Changes to a nanobody against a Neorhizobium DUF982 protein

The target is a DUF982 domain-containing protein from Neorhizobium: MFDPKRWRRPVVYEDENGLRRKVSSTEQASDILTSSWPVNSGEEFLRAHAIFLEVMSGSRPVAEARAAFLRAAEEADLDISGN

The starting binder is a nanobody, numbered sequentially along its chain: QVQLQESGGGLVQAGGSLRLSCAASEHNDRILIMGWFRQAPGKEREFVAAILLSLDSTYYADSVKGRFTISRDNAKRTQYLQMSSLKPEDTAVYYCAAGPGLSIFRKGDKRAYWGQGTQVTVSS

Predicted structure:
Amino acid sequence: MFDPKRWRRPVVYEDENGLRRKVSSTEQASDILTSSWPVNSGEEFLRAHAIFLEVMSGSRPVAEARAAFLRAAEEADLDISGN
Amino acid sequence: QVQLQESGGGLVQAGGSLRLSCAASEHNDRILIMGWFRQAPGKEREFVAAILLSLDSTYYADSVKGRFTISRDNAKRTQYLQMSSLKPEDTAVYYCAAGPGLSIFRKGDKRAYWGQGTQVTVSS
């Protein structure tokens, strides 16, 4: 049984193509960083992957995944205003 | 297409050791995590160990902590699972997995690559 580690408050942001995206779980955040992120490197990008894995394994609070996603988005200069 | 090939399985007495290997057929920049799962007869596939390639961070199921060690050799595109202090309960088919992000943990995620499995049998 797979638990996606859902966030109490979703993140809404504008991606590099101007499309509005809504992210509601750690699993979804990992998919986005992997498949549609504007960069494939950077300190916060890599740290977010590590934090996501730790959250999925139960060794870290879910709220930290949401925060890690926001830091990775700021690093990538994505518009996260209103979060 | 990345293909994963496991090796090193076999029959071993309780308390013994085995090293499993998993070789990838090619490099793929989208693979960020590699790991091992296992499935005993009549049970669901369960997580054993994983390594996040960019940071070399390792993660283990509670049932194997202290007994199993995951590692890798980038030059050979190969990961290893060193199993020690084996118990009859470790008897299972062991599968190598690799993929982007958390794909190897999601049932049916087509971005994850899986090997065909290697049998480990631990006799009492």

All structures and binding effects here are predicted by computation rather than measured in a laboratory.

What impact does changing the binder's leucine 102 to arginine have on binding strength?

Result: Predicted binding strength decreases, and the starting design remains the current lead. In CDR3, Leu102 nestles against the target's Ser30, Phe52, Leu53 and Met56, and its backbone hydrogen bonds to Ser30. The arginine candidate cannot be placed reliably, but a charge probably suits this mostly nonpolar patch poorly.

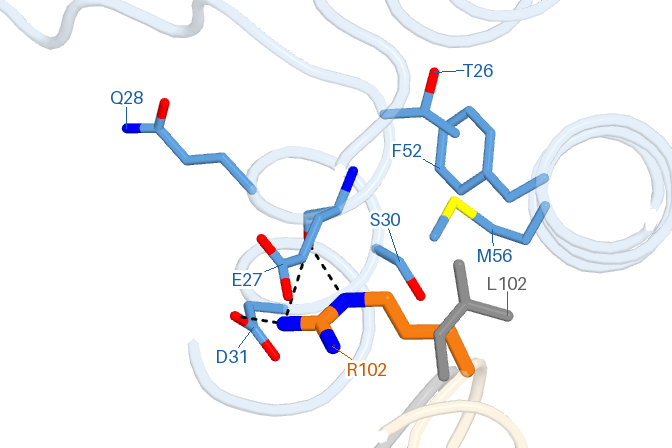
Leucine 102 (gray) to arginine (orange), with target residues in blue, including Ser30, Phe52 and Met56. In every panel, a dashed line is a polar contact in that particular model; only those that persist from model to model count as bonds in the text.

How does changing the binder's arginine 111 to tyrosine affect affinity?

Result: Computed affinity decreases, so arginine stays. This CDR3 residue forms a salt bridge with the target's Asp31. Neutral tyrosine cannot replace that pairing, which may explain the loss, although the candidate's binding geometry is uncertain.

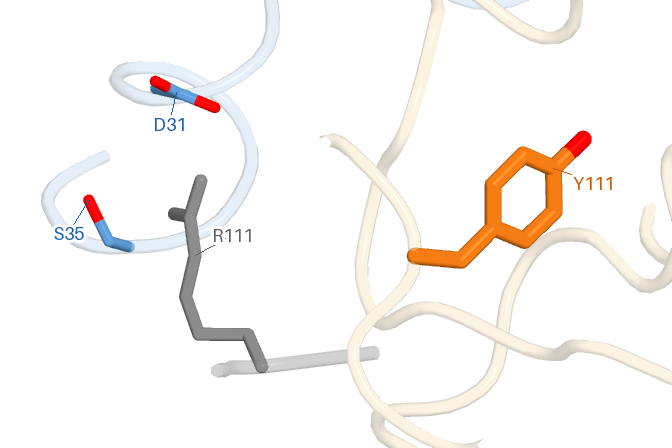
Arginine 111 to tyrosine, overlaid on the earlier design's pose, with target Asp31 and Ser35.

Is binding tighter or looser after changing the binder's tyrosine 59 to phenylalanine?

Result: Neither, really, in the prediction, and tyrosine is retained. In CDR2, Tyr59 lies against the target's Leu53 and Glu54 and hydrogen bonds to Glu54. Phenylalanine keeps the packing without the bond, suggesting that the hydroxyl adds little in this design.

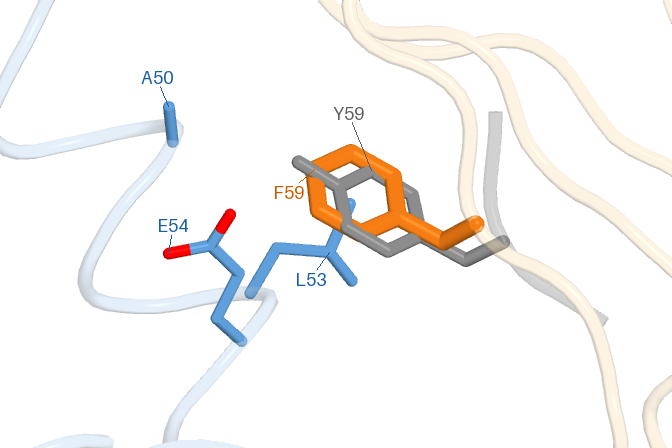
Tyrosine 59 to phenylalanine, with target Ala50, Leu53 and Glu54.

Would changing its arginine 106 to lysine make the binder better?

Result: Probably not; predicted binding looks unchanged, and arginine stays. Arg106 in CDR3 contacts the target's Phe2 and Glu27 and forms salt bridges with Glu27 and Asp31. Lysine gives up only the Asp31 bridge, so a long, positive side chain reaching Glu27 may be enough.

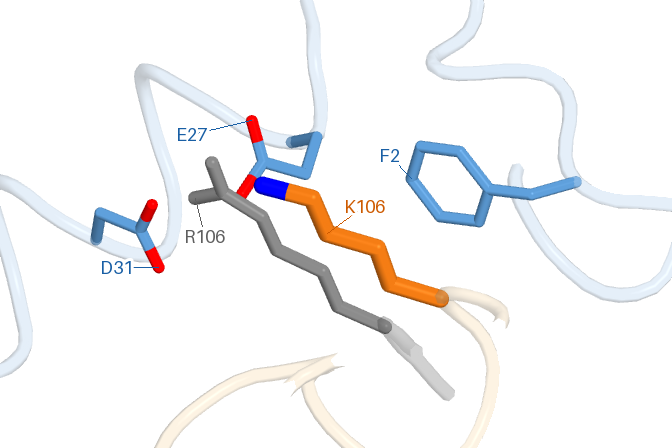
Arginine 106 to lysine, with target Phe2, Glu27 and Asp31.

Relative to the current lead, does changing leucine 52 to isoleucine give a tighter or a looser binder?

Result: Neither; modelled affinity roughly matches the current lead, which is kept. The binder's Leu52, in CDR2, meets the target's His49 and Ala50, whereas isoleucine meets Ala50 and Leu53. The equally sized side chain seems to trade one contact for a comparable one along the helix.

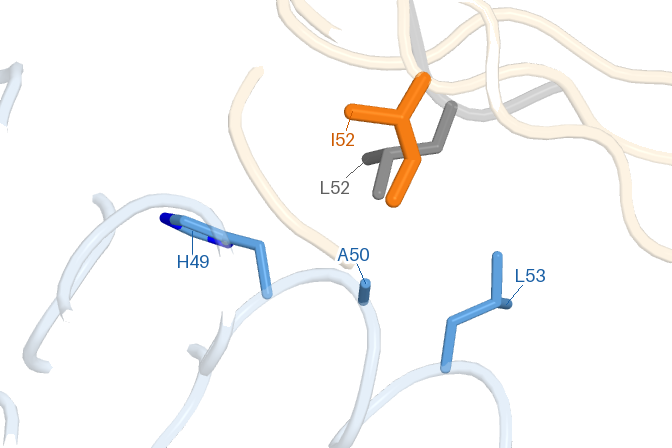
Leucine 52 to isoleucine, with target His49, Ala50 and Leu53.

What does changing the binder's serine 54 to alanine do to binding strength?

Result: Predicted binding strength increases greatly, and this candidate becomes the current lead. Either CDR2 residue only grazes the target's Leu46, and the differences appear elsewhere. The binder's Phe47, Leu55 and Tyr59 gain contacts with the target's Ser57, Leu46 and Ala50, respectively, while Tyr59 loses its hydrogen bond to Glu54. Removing the serine hydroxyl may let the loop and nearby framework settle more snugly.

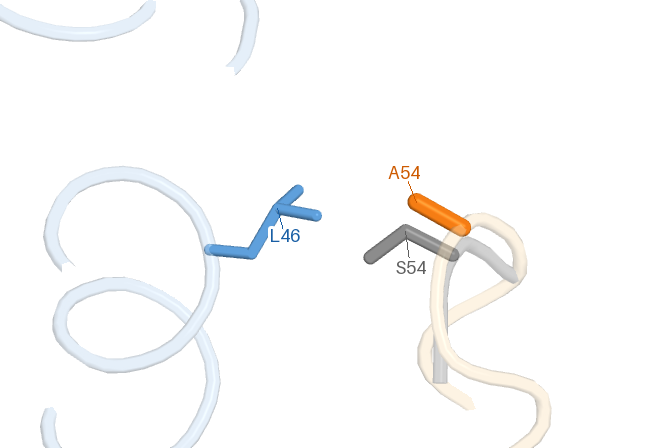
Serine 54 to alanine, with target Leu46.

What effect does changing the binder's leucine 52 to phenylalanine have on affinity?

Result: Computed affinity decreases sharply, so leucine stays. The ring still meets the target's His49 and Ala50, but the contacts just gained by the binder's Phe47, Leu55 and Tyr59 disappear, and the hydrogen bond to target Glu54 returns. Since isoleucine is tolerated in the starting design, the extra bulk probably disturbs the closer fit.

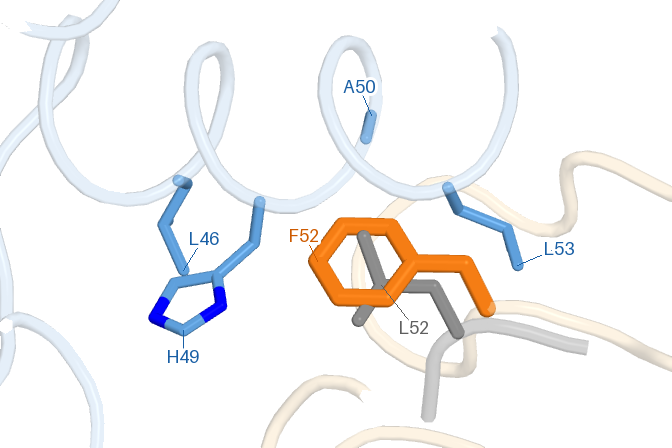
Leucine 52 to phenylalanine, with target Leu46, His49, Ala50 and Leu53.

Does binding tighten or loosen after changing the binder's leucine 55 to tyrosine?

Result: It is predicted to be much looser, and the change is dropped. Both CDR2 side chains rest against the target's Leu46, but with tyrosine the binder's Leu102 loses a contact with target Thr26. The larger, more polar ring may shift the binder enough to affect CDR3.

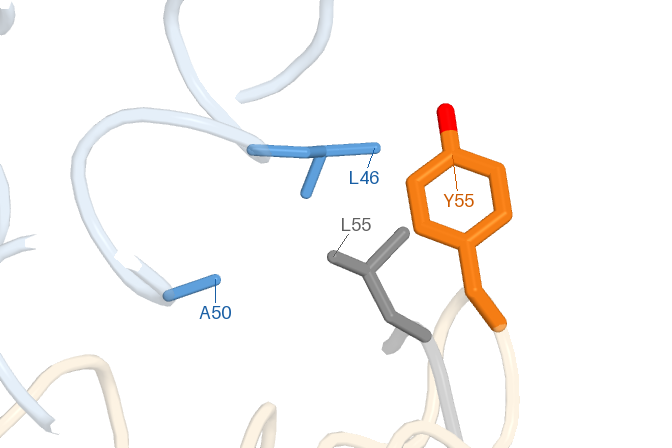
Leucine 55 to tyrosine, with target Leu46 and Ala50.

Would changing its tyrosine 59 to aspartate improve the binder?

Result: Probably not; predicted binding looks worse, so tyrosine remains. Aspartate still touches the target's Leu53 and Glu54 and adds hydrogen bonds to its Ser57 and Ser59, but loses Ala50. The binder's Ile33 also parts from Leu53. The lost packing and a negative charge near Glu54 may outweigh both the new bonds and the easing of repulsion between binder Asp109 and target Asp31.

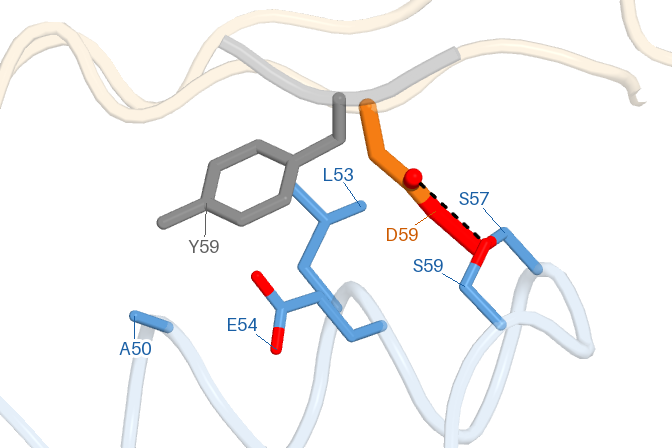
Tyrosine 59 to aspartate, with target Ala50, Leu53, Glu54, Ser57 and Ser59.

Compared with the current lead, is a binder with isoleucine 33 changed to valine tighter or looser?

Result: Tighter, by prediction, and it becomes the current lead, keeping Ala54. Both CDR1 residues lean on the target's Leu53, so the contacts do not explain the gain. The smaller valine may simply fit more comfortably.

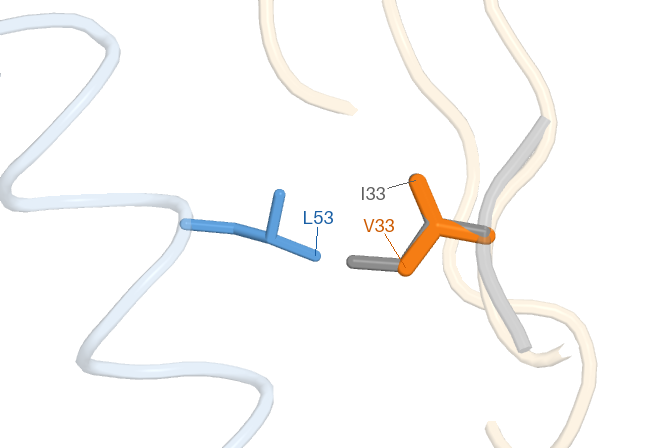
Isoleucine 33 to valine, with target Leu53.

What impact does changing the binder's tyrosine 59 to serine have on binding strength?

Result: Modelled binding strength decreases, and the current lead stands. Serine still contacts the target's Leu53 and hydrogen bonds to its Ser57 and Ser59, but no longer reaches Ala50 or Glu54. The binder's own Ala50 now meets target Leu53, while its Val33 and Leu52 lose that residue and its Leu102 loses target Thr26. As with aspartate, new hydrogen bonds apparently fail to repay lost packing.

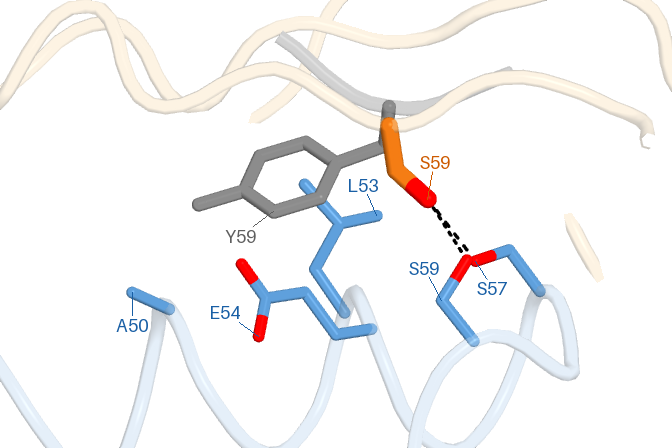
Tyrosine 59 to serine, with target Ala50, Leu53, Glu54, Ser57 and Ser59.

How does changing the binder's tyrosine 59 to arginine affect affinity?

Result: Predicted affinity decreases steeply, so tyrosine stays. Arginine might seem a partner for the target's Glu54, but no dependable arrangement emerges for this candidate. A flexible, charged chain may be a poor substitute for tyrosine across target Ala50, Leu53 and Glu54.

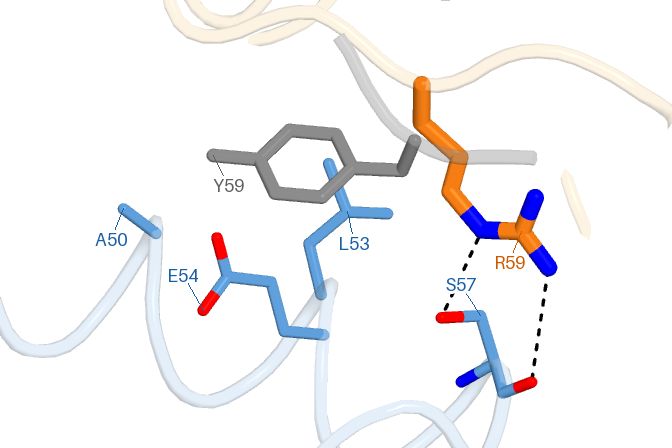
Tyrosine 59 to arginine, with target Ala50, Leu53, Glu54 and Ser57.

With Val33 and Ala54 now in the binder, is binding tighter or looser after changing tyrosine 59 to phenylalanine?

Result: Much looser in the prediction, and tyrosine is kept. Both rings cover the target's Ala50, Leu53 and Glu54, leaving the loss unexplained by contacts. The same change is neutral in the starting design, so tolerance in one sequence need not carry over to another.

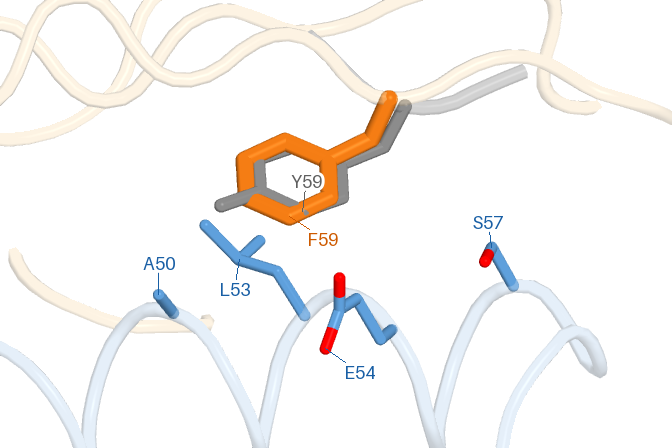
Tyrosine 59 to phenylalanine, with target Ala50, Leu53, Glu54 and Ser57.

Would changing its leucine 102 to serine make the binder better?

Result: Probably not; computed binding looks far worse, and leucine stays. Serine keeps the backbone hydrogen bond to the target's Ser30 and adds another to that residue, but gives up the packing against Thr26, Ser30, Phe52, Leu53 and Met56. Uncovering this patch probably costs much more than is recovered by that bond or by a new contact between binder Phe105 and target Ser57.

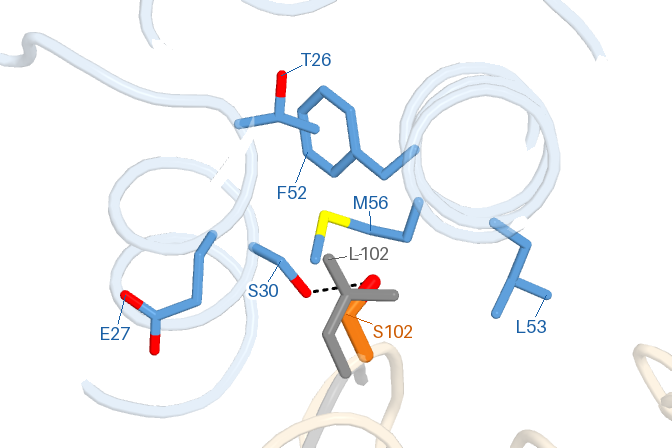
Leucine 102 to serine, with target Thr26, Ser30, Phe52, Leu53 and Met56.

Relative to the current lead, does changing leucine 102 to glutamine give a tighter or a looser binder?

Result: A far looser one is predicted, and it is set aside. Glutamine is nearer leucine's size than serine is, yet its placement cannot be trusted. Together with arginine and serine, it suggests that the target's Phe52, Leu53 and Met56 need a nonpolar partner.

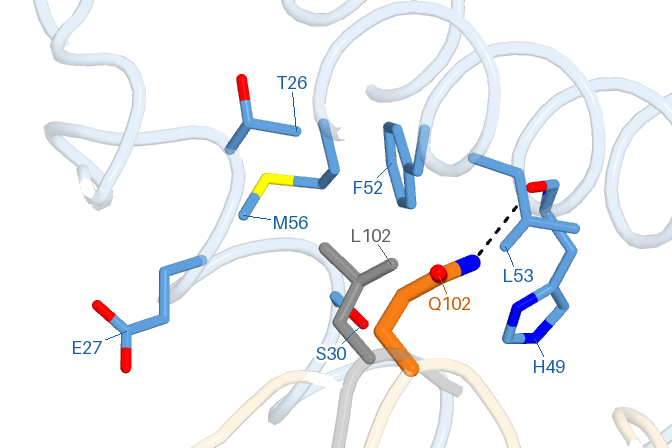
Leucine 102 to glutamine, with target Ser30, Phe52, Leu53 and Met56.

What does changing the binder's lysine 107 to proline do to binding strength?

Result: Predicted binding strength increases, making this candidate the current lead. In CDR3, lysine only brushes the target's Phe2, whereas proline sits against it. The binder's framework Glu44 also gains a hydrogen bond to the backbone of target Met1. Proline may both stiffen the loop and offer the aromatic ring a compact nonpolar surface.

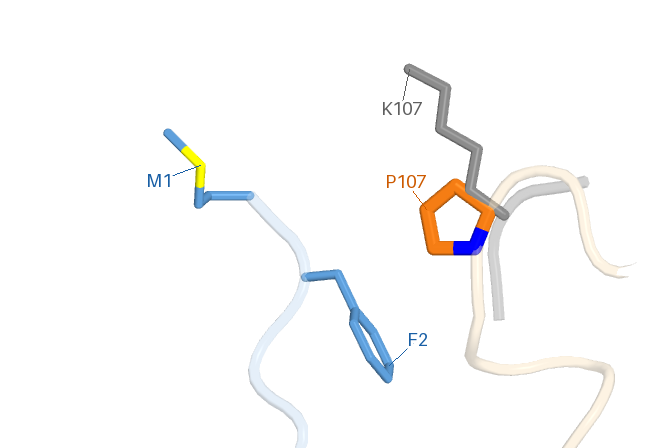
Lysine 107 to proline, with target Met1 and Phe2.

What effect does changing the binder's tyrosine 59 to methionine have on affinity?

Result: Computed affinity decreases greatly, so tyrosine remains. Methionine keeps the target's Leu53 and reaches Ser57 but leaves Ala50 and Glu54. The binder's Glu44 loses its hydrogen bond to target Met1, although binder Asp109 is no longer near the like charge of target Glu27. Nonpolar character alone seems insufficient here.

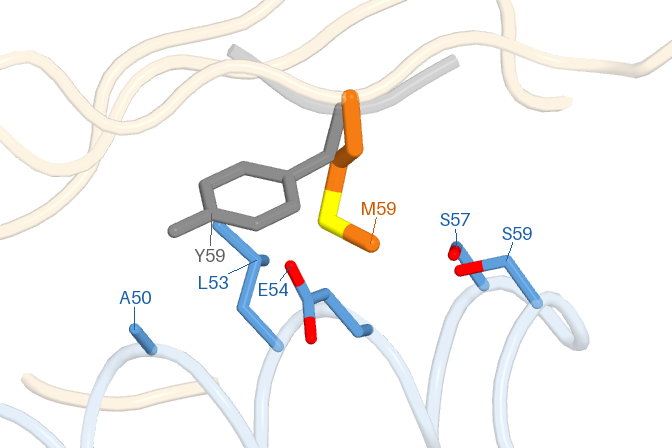
Tyrosine 59 to methionine, with target Ala50, Leu53, Glu54 and Ser57.

The best design overall combines isoleucine 33 to valine, serine 54 to alanine and lysine 107 to proline. It is predicted to bind far better than the starting design, with a confidently modelled interface.

Its sequence is: QVQLQESGGGLVQAGGSLRLSCAASEHNDRILVMGWFRQAPGKEREFVAAILLALDSTYYADSVKGRFTISRDNAKRTQYLQMSSLKPEDTAVYYCAAGPGLSIFRPGDKRAYWGQGTQVTVSS

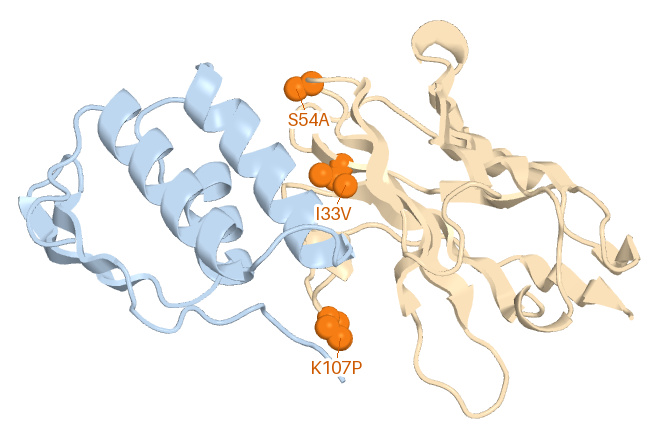
The final complex, with the target pale blue, the binder pale orange and the side chains that differ from the start as orange spheres.

The predictions favor a binder that covers the target's helical surface around Leu53 with closely fitting, largely nonpolar side chains. The binder's Leu102 fills the patch at target Phe52, Leu53 and Met56, supported by binder Phe105. Its Tyr59 spans target Ala50, Leu53 and Glu54, and no replacement tried improves on it. Nearby, the binder does best with modest sizes: valine at 33, alanine at 54 and leucines at 52 and 55.

Elsewhere, the predictions favor proline at binder position 107 against target Phe2, a positive side chain at 106 for target Glu27, and arginine at 111 for target Asp31. They argue against polar or charged residues at 102, aromatic bulk at 52 or 55, removing the charge at 111, and replacing Tyr59, even with phenylalanine once Val33 and Ala54 are present.